Computed variants of a 75-residue minibinder against a nuclear transport factor 2 family protein

The target is a nuclear transport factor 2 family protein from Vibrio cholerae, possibly one domain of it.

Target sequence: MYDNLLYQKTKKYVEYFDRKDLDAIKSLLSESFKLIDPSVELVGKDKVLSYINEIFESVDKFGFKAVNVFVFHRVSVIEFKLTLGDTEIVGADIIDWDHQNKMKEMRAYLYQTAVYE

Starting binder sequence, the first parent sequence: RRREEQRRERRELRKALARALQSTDDEEEAERIMALLRQLARDTDDEALRAATRFIIFIANQVIGERRRRRRRRQ

Computed backbone of the complex, before any changes:
């Protein structure tokens, strides 16, 4: 792993999301941040933060762990495990960073679901 | 009734339905709960709540699919 700014900020995003720290997440987002995931497309930092908060409040257990983090140029890729209650979801986040080192866009892909007994 | 109280009540109802959906292993019950959640999503003017509700429904459909695959593997 090499030590660069966007790699460190990507690792911080993972930490902030895992602990549900909305203010810390907000500090990483551009004003026009765009989120695309399988169920929604949202434009605007505050709208995306409200969406994330509603998800946090809808589950008993939450977790977000990186399996791998890759950064090249101004793009981050996180291979992750997301915990929502008794469900674990595996997926990938693609993050485009702007020239002010804020997140401009995230495209989230979910490709595997496991249910714990 | 105040609008803030109504928003809190809708959030609490959504949370209860989302938790019920996560704990059921009955596909017919899951479909009924998802229908209620879809109705809540259509009836709200809160875009963030609507988006979060759609996400919860999406995850539930993924869980149902995984349970079906597990049953087929056991045949």
């Amino acid at each position: 792993m090499y030590d660069n700014l966007l790699y460190q900020k990507t690792k911080k995003y993972v930490e902030y999301f895992d602990r549900k720290d909305l203010d810390a997440i907000k500090s990483l987002l551009s004003e026009s941040f765009k989120l695309i995931d399988p169920s929604v497309e949202l434009v605007g930092k505050d709208k995306v933060l409200s969406y994330i908060n509603e998800i946090f409040e809808s589950v008993d257990k939450f977790g977000f762990k990186a399996v791998n983090v890759f950064v090249f140029h101004r793009v981050s890729v996180i291979e992750f495990k997301l915990t929502l209650g008794d469900t674990e979801i595996v997926g990938a986040d693609i993050i485009d960073w702007d020239h002010q080192n804020k997140m401009k866009e995230m495209r989230a892909y979910l490709y595997q679901t496991a249910v714990y007994e | 009734r105040r609008r803030e109280e109504q928003r809190r009540e809708r959030r609490e109802l959504r949370k209860a339905l989302a938790r019920a959906l996560q704990s059921t292993d009955d596909e017919e019950e899951a479909e009924r709960i998802m229908a209620l959640l879809r109705q809540l999503a259509r009836d709200t003017d809160d875009e963030a709540l609507r988006a979060a509700t759609r996400f919860i429904i999406f995850i539930a459909n993924q869980v149902i699919g995984e349970r079906r695959r597990r049953r087929r593997r056991r045949q």

The structures and the verdicts on binding described here all come from computation; nothing was measured in a laboratory.

The first variant was A52F + V63I, two swaps on the binder's third helix. In the parent sequence, A52 packed against target residues Y51 and E54, and V63 against T87 and V115. The pair is predicted to bind much worse, and the model settled on no reliable placement for either new side chain. Both swaps add bulk, so crowding is a plausible cause, but the two effects cannot be separated. The parent sequence stayed as it was.

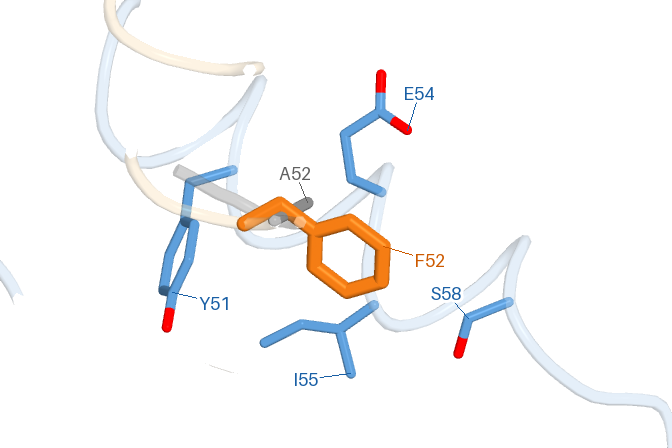
Close-up of A52F, with the old side chain in gray, the new one in orange and target residues Y51, E54, I55 and S58 in blue. Dashes in these pictures mark polar contacts in a single prediction; a bond that most other predictions lack is treated as absent in the text.

Next came A52L + I59L. A52 sat against the target's Y51 and E54, while I59, two helical turns further along, packed on I89. This variant is also predicted to be strongly harmful, again without a dependable pose. Leucine is larger than alanine, which may be a problem at 52; at 59 it only changes the shape of a side chain of equal size. The parent sequence was kept.

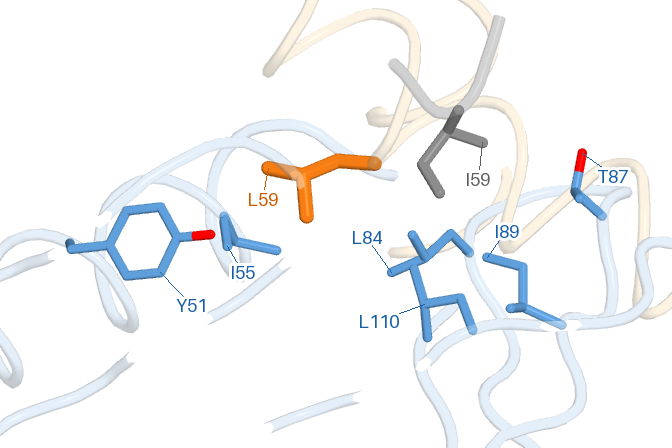
Close-up of I59L, laid onto the earlier design's pose, with target residues Y51, I55, L84, T87, I89 and L110.

The third variant was E47L + R54A. E47, at the start of the third helix, formed a salt bridge with the target's K47 and packed on L42 and K47. R54 only grazed S39. Together the swaps are predicted to be harmless, neither helping nor hurting noticeably. L47 gave up the salt bridge but still packed on L42, and A54 stayed at the edge of S39. Greasy contact with L42 may have made up for the lost charge pairing. With no gain, the parent sequence did not change.

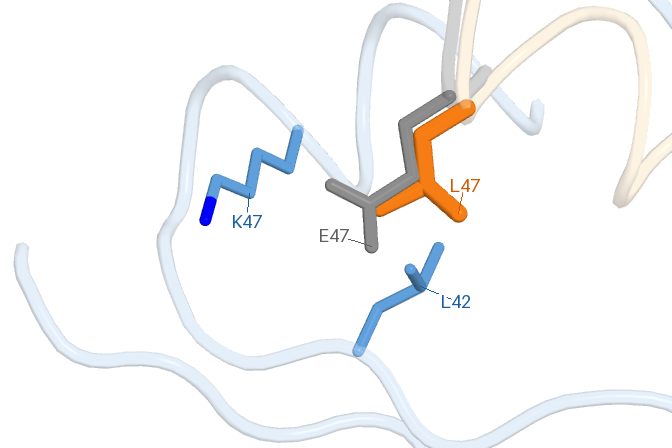
Close-up of E47L, with target residues L42 and K47.

A51E + I59L followed. A51 packed on V40, L42 and Y51 of the target, and I59 on I89. The variant is predicted to diminish binding, and neither new side chain was placed with confidence. A charged glutamate is a poor match for a patch made largely of V40 and L42, which may explain part of the loss, though I59L could have contributed. The parent sequence was retained.

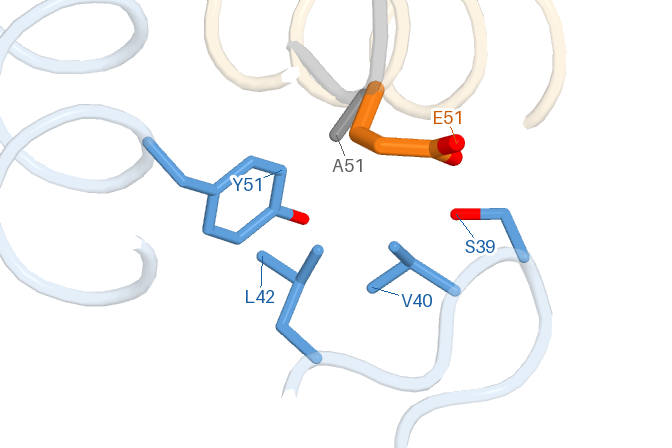
Close-up of A51E, with target residues S39, V40, L42 and Y51.

The same A51E swap then appeared with a different partner, as E47A + A51E. In the parent sequence, E47 held its salt bridge to the target's K47, and A51 covered V40, L42 and Y51. The outcome is predicted to be much worse binding, with no trustworthy pose. E47A removes a charge that complemented K47, while A51E puts one beside greasy residues; either could be to blame. Neither swap was carried forward.

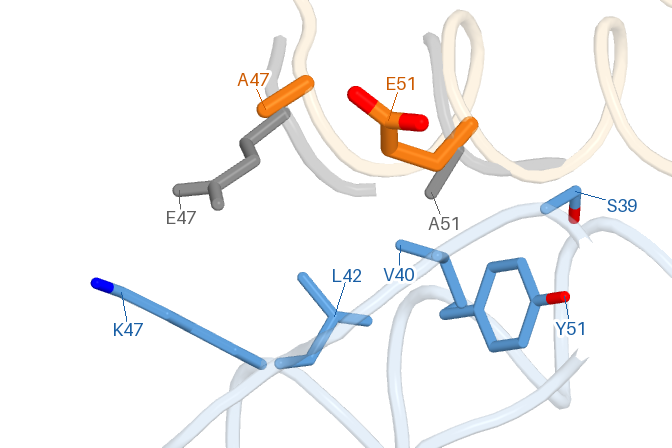
Close-up of A51E and E47A, with target residues S39, V40, L42, K47 and Y51.

A51N tested position 51 alone, starting from the alanine that packed on V40, L42 and Y51. It is predicted to boost binding. N51 kept its contacts with V40 and Y51 but lost L42. Nearby, A52 gained contact with I55 and I59 with L84, while E47 no longer packed on L42 or K47, and A48 moved off Y51. Asparagine is polar but uncharged, so it may suit a site where a greasy patch meets the polar ring edge of Y51. N51 became part of the parent sequence.

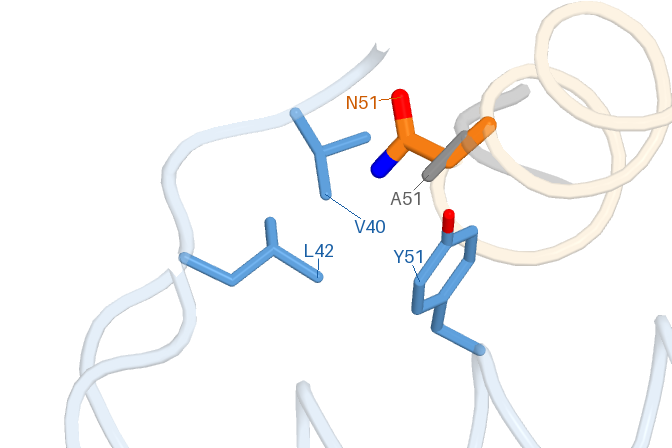
Close-up of A51N, with target residues V40, L42 and Y51.

Attention moved to the first helix with Q22E + F58Y. The side chain of Q22 hydrogen-bonded to the backbone of the target's S58 and packed on V59; F58, on the third helix, packed on P38 and L110. The pair is predicted to be severely harmful, and no firm pose emerged. Glutamate adds a negative charge near the target's D60 and D86, a possible source of repulsion, but tyrosine's extra hydroxyl at 58 is not ruled out. The parent sequence, with N51, stood.

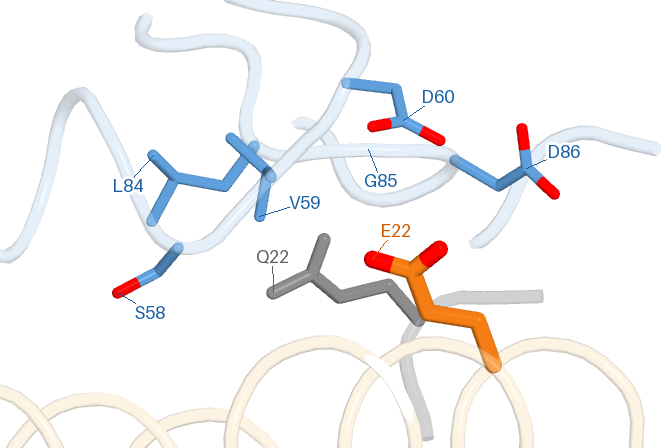
Close-up of Q22E, with target residues S58, V59, D60, L84, G85 and D86.

R7L + Q22E paired the same glutamate with a swap at R7, which had no steady contact with the target. Q22 again began with its bond to the S58 backbone and its packing on V59. Binding is predicted to be worse. E22 now hydrogen-bonded to the backbone of D86, yet its charge lay close to D86's own. K15 traded its salt bridge with E57 for one with D60, and R14 shifted its contacts around E54 and S58. Like-charge repulsion at D86 may have outweighed the new bond, though the loss of R7's positive charge could also matter. Both swaps were dropped.

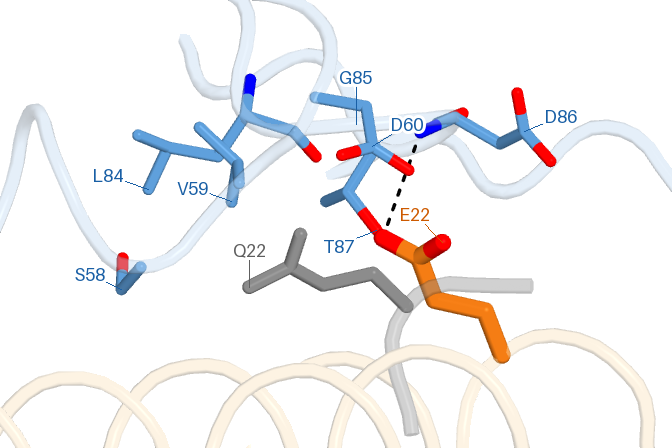
Close-up of Q22E, with target residues S58, V59, D60, L84, G85, D86 and T87.

In Q22E + R71K, the partner was a mild swap: R71 made no steady contact with the target, and lysine keeps its positive charge. Q22 still held the S58 backbone and V59. Even so, the variant is predicted to bind far worse, with neither new side chain reliably placed. Since R71K changes so little, Q22E is the likelier cause, but this pair alone cannot prove it. The parent sequence was unchanged.

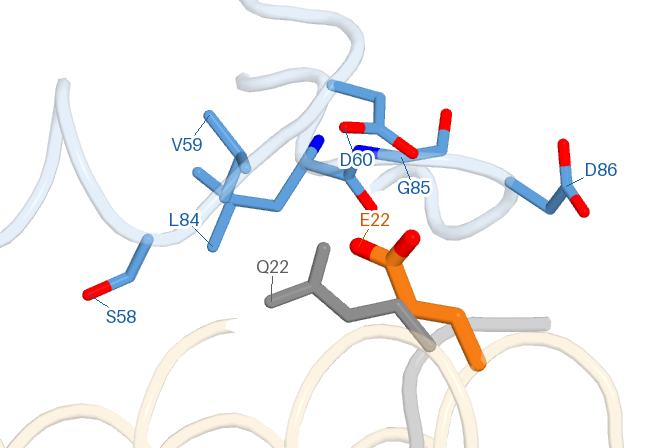
Close-up of Q22E, laid onto the earlier design's pose, with target residues S58, V59, D60, L84, G85 and D86.

Q22E was then made by itself, replacing the glutamine that bonded to the S58 backbone and packed on V59. It is predicted to be very harmful on its own. No confident pose was available, so contacts cannot show why; negative charge near D60 and D86 remains a reasonable guess. Q22 stayed in the parent sequence.

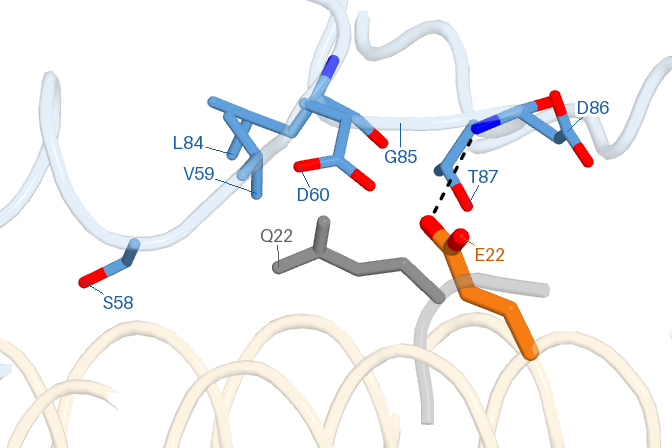
Close-up of Q22E, with target residues S58, V59, D60, L84, G85, D86 and T87.

A48G + L49A trimmed two neighbors on the third helix. A48 packed on the target's S50, and L49 lay only loosely near E54. Together they are predicted to be helpful. G48 made just slight contact with S50, Y51 and E54, while A49 packed on E54. On the first helix, R11 gained packing on E57, R14 and K15 gained packing on S58, and K15 lost its contacts with E57. Smaller side chains may let the helices settle more closely against the target, but the credit cannot be divided between the swaps. Both joined the parent sequence.

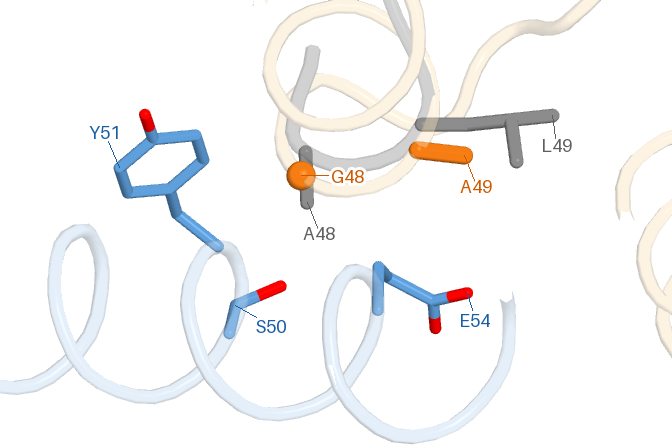
Close-up of A48G and L49A, with target residues S50, Y51 and E54.

N51M + R67A returned to position 51, where N51 packed on V40 and Y51. R67, further along the helix, only brushed V115. The variant is predicted to bind much worse, and the model gave no secure pose. Methionine is longer than asparagine and may fit poorly there, but the removal of R67's charge is an alternative. The parent sequence kept N51 and R67.

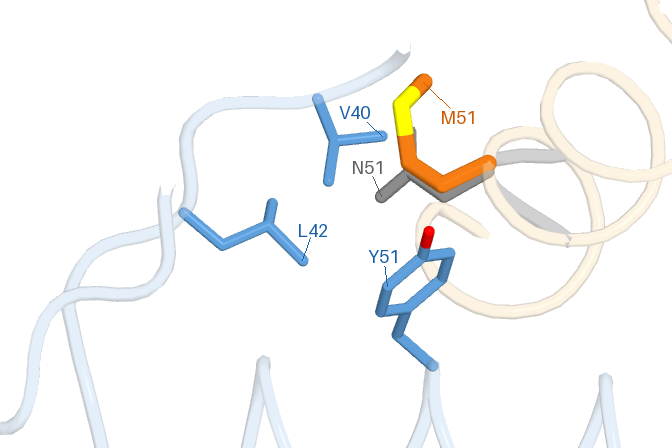
Close-up of N51M, with target residues V40, L42 and Y51.

R70M was a single swap near the binder's C-terminal end, where R70 packed on the target's V115. It is predicted to be harmful. M70 made no steady contact with the target, so the loss of the V115 contact is the simplest explanation. R70 was retained.

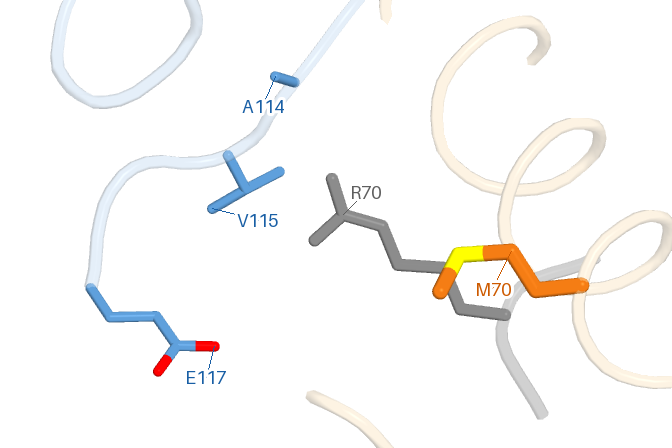
Close-up of R70M, with target residues A114, V115 and E117.

A18F + R73A combined a first-helix position that only skimmed S58 with R73, which had no steady contact. The variant is predicted to bind better. F18 packed on V59 and L84, V63 packed on T87, and Q22 packed on D86 while losing a hydrogen bond to its backbone. A73 still touched nothing steadily. The large aromatic ring probably helps by covering greasy surface that alanine could not reach, though R73A was not tested apart from it. Both swaps entered the parent sequence.

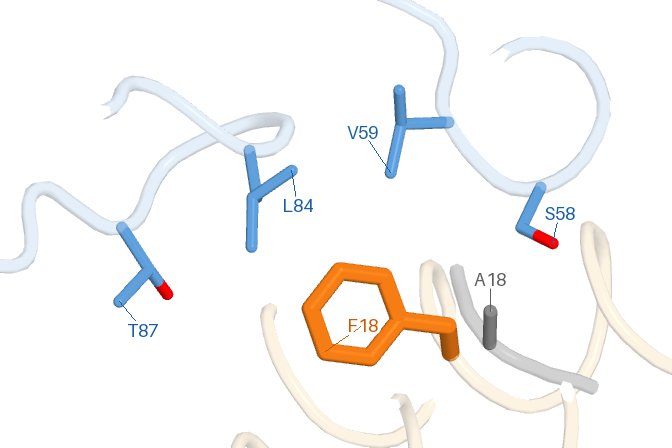
Close-up of A18F, with target residues S58, V59, L84 and T87.

Q22E + D45T revisited position 22 in this altered setting. Q22 now hydrogen-bonded to the backbone of L84 and to T87, and packed on G85 and D86; D45, in a loop, had no steady contact. This time the pair is predicted to be harmless, with binding about level. E22 kept the T87 bond and the packing, and bonded to the backbone of D86 and T87, despite its charge lying near D86. Those bonds may offset the repulsion, although D45T also removed a negative charge. The parent sequence remained in place.

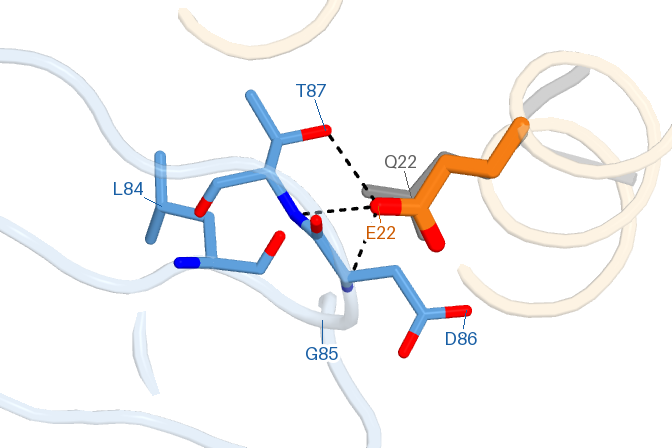
Close-up of Q22E, with target residues L84, G85, D86 and T87.

A52K + F58M changed two third-helix contacts: A52 packed on E54 and I55, and F58 on P38. The variant is predicted to be markedly harmful, and neither replacement had a credible pose. Lysine could in principle pair with E54, so its length may be the difficulty; the loss of the aromatic ring at 58 is another candidate. Neither swap was adopted.

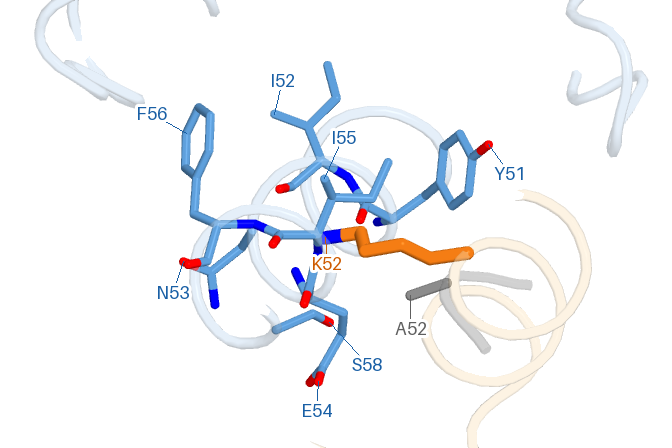
Close-up of A52K, laid onto the earlier design's pose, with target residues Y51, I52, N53, E54, I55, F56 and S58.

K15Q replaced a first-helix lysine that formed a salt bridge with D60 and packed on S58 and D60. It is predicted to be harmless, leaving binding roughly unchanged. Q15 lost the salt bridge but hydrogen-bonded to the backbone of E57 and packed on S58 and V59, which may have balanced the loss. The parent sequence kept K15.

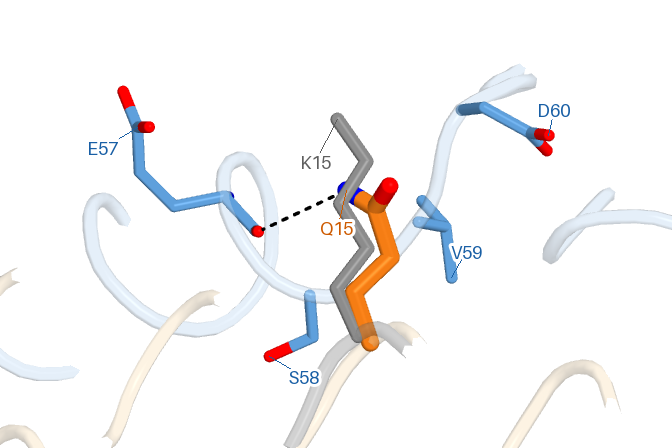
Close-up of K15Q, with target residues E57, S58, V59 and D60.

The best design overall is therefore the parent sequence carrying A18F, A48G, L49A, A51N and R73A, predicted to bind far better than the starting binder.

Final binder sequence: RRREEQRRERRELRKALFRALQSTDDEEEAERIMALLRQLARDTDDEGARNATRFIIFIANQVIGERRRRRRARQ

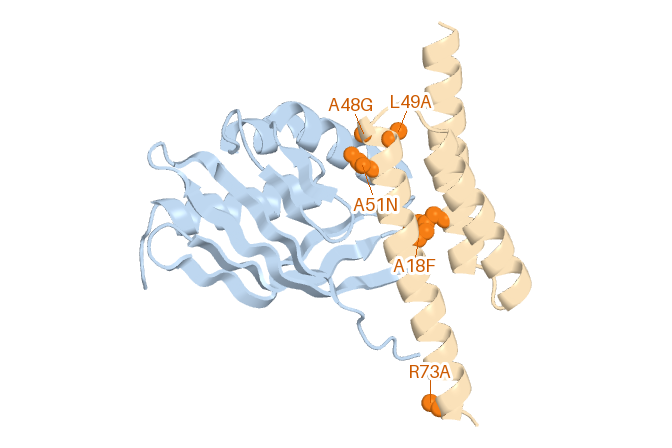
The whole final complex, with the target in pale blue, the binder in pale orange and the side chains that differ from the start as orange spheres.

For this target, the predictions favor a binder that presents two helices with different jobs. The first supplies positive charge to an acidic stretch: R11 and R14 pair with E54, and K15 and R19 with D60. Only K15 was tested here, and a neutral glutamine served about as well. F18 adds an aromatic side chain over V59 and L84. At 22, neutral glutamine is the safer choice: glutamate alone was predicted to be very harmful, and was tolerated only after other changes and alongside D45T.

The third helix supplies close packing. F55, never varied, covers Y51, I55, L84 and L110, and I59 sits on L84 and I89. Small residues look best at 48, 49 and 52; every larger replacement at 52 came in a losing pair, so that lesson is likely rather than proven. Position 51 favors asparagine, while glutamate and methionine fared badly in company with other swaps. F58 is best left aromatic and without a hydroxyl, with the same caution, and R70 is worth keeping for its contact with V115. What to avoid, on these predictions, is bulk where the helix runs close to the target, and negative charge near D60 and D86 or against V40 and L42.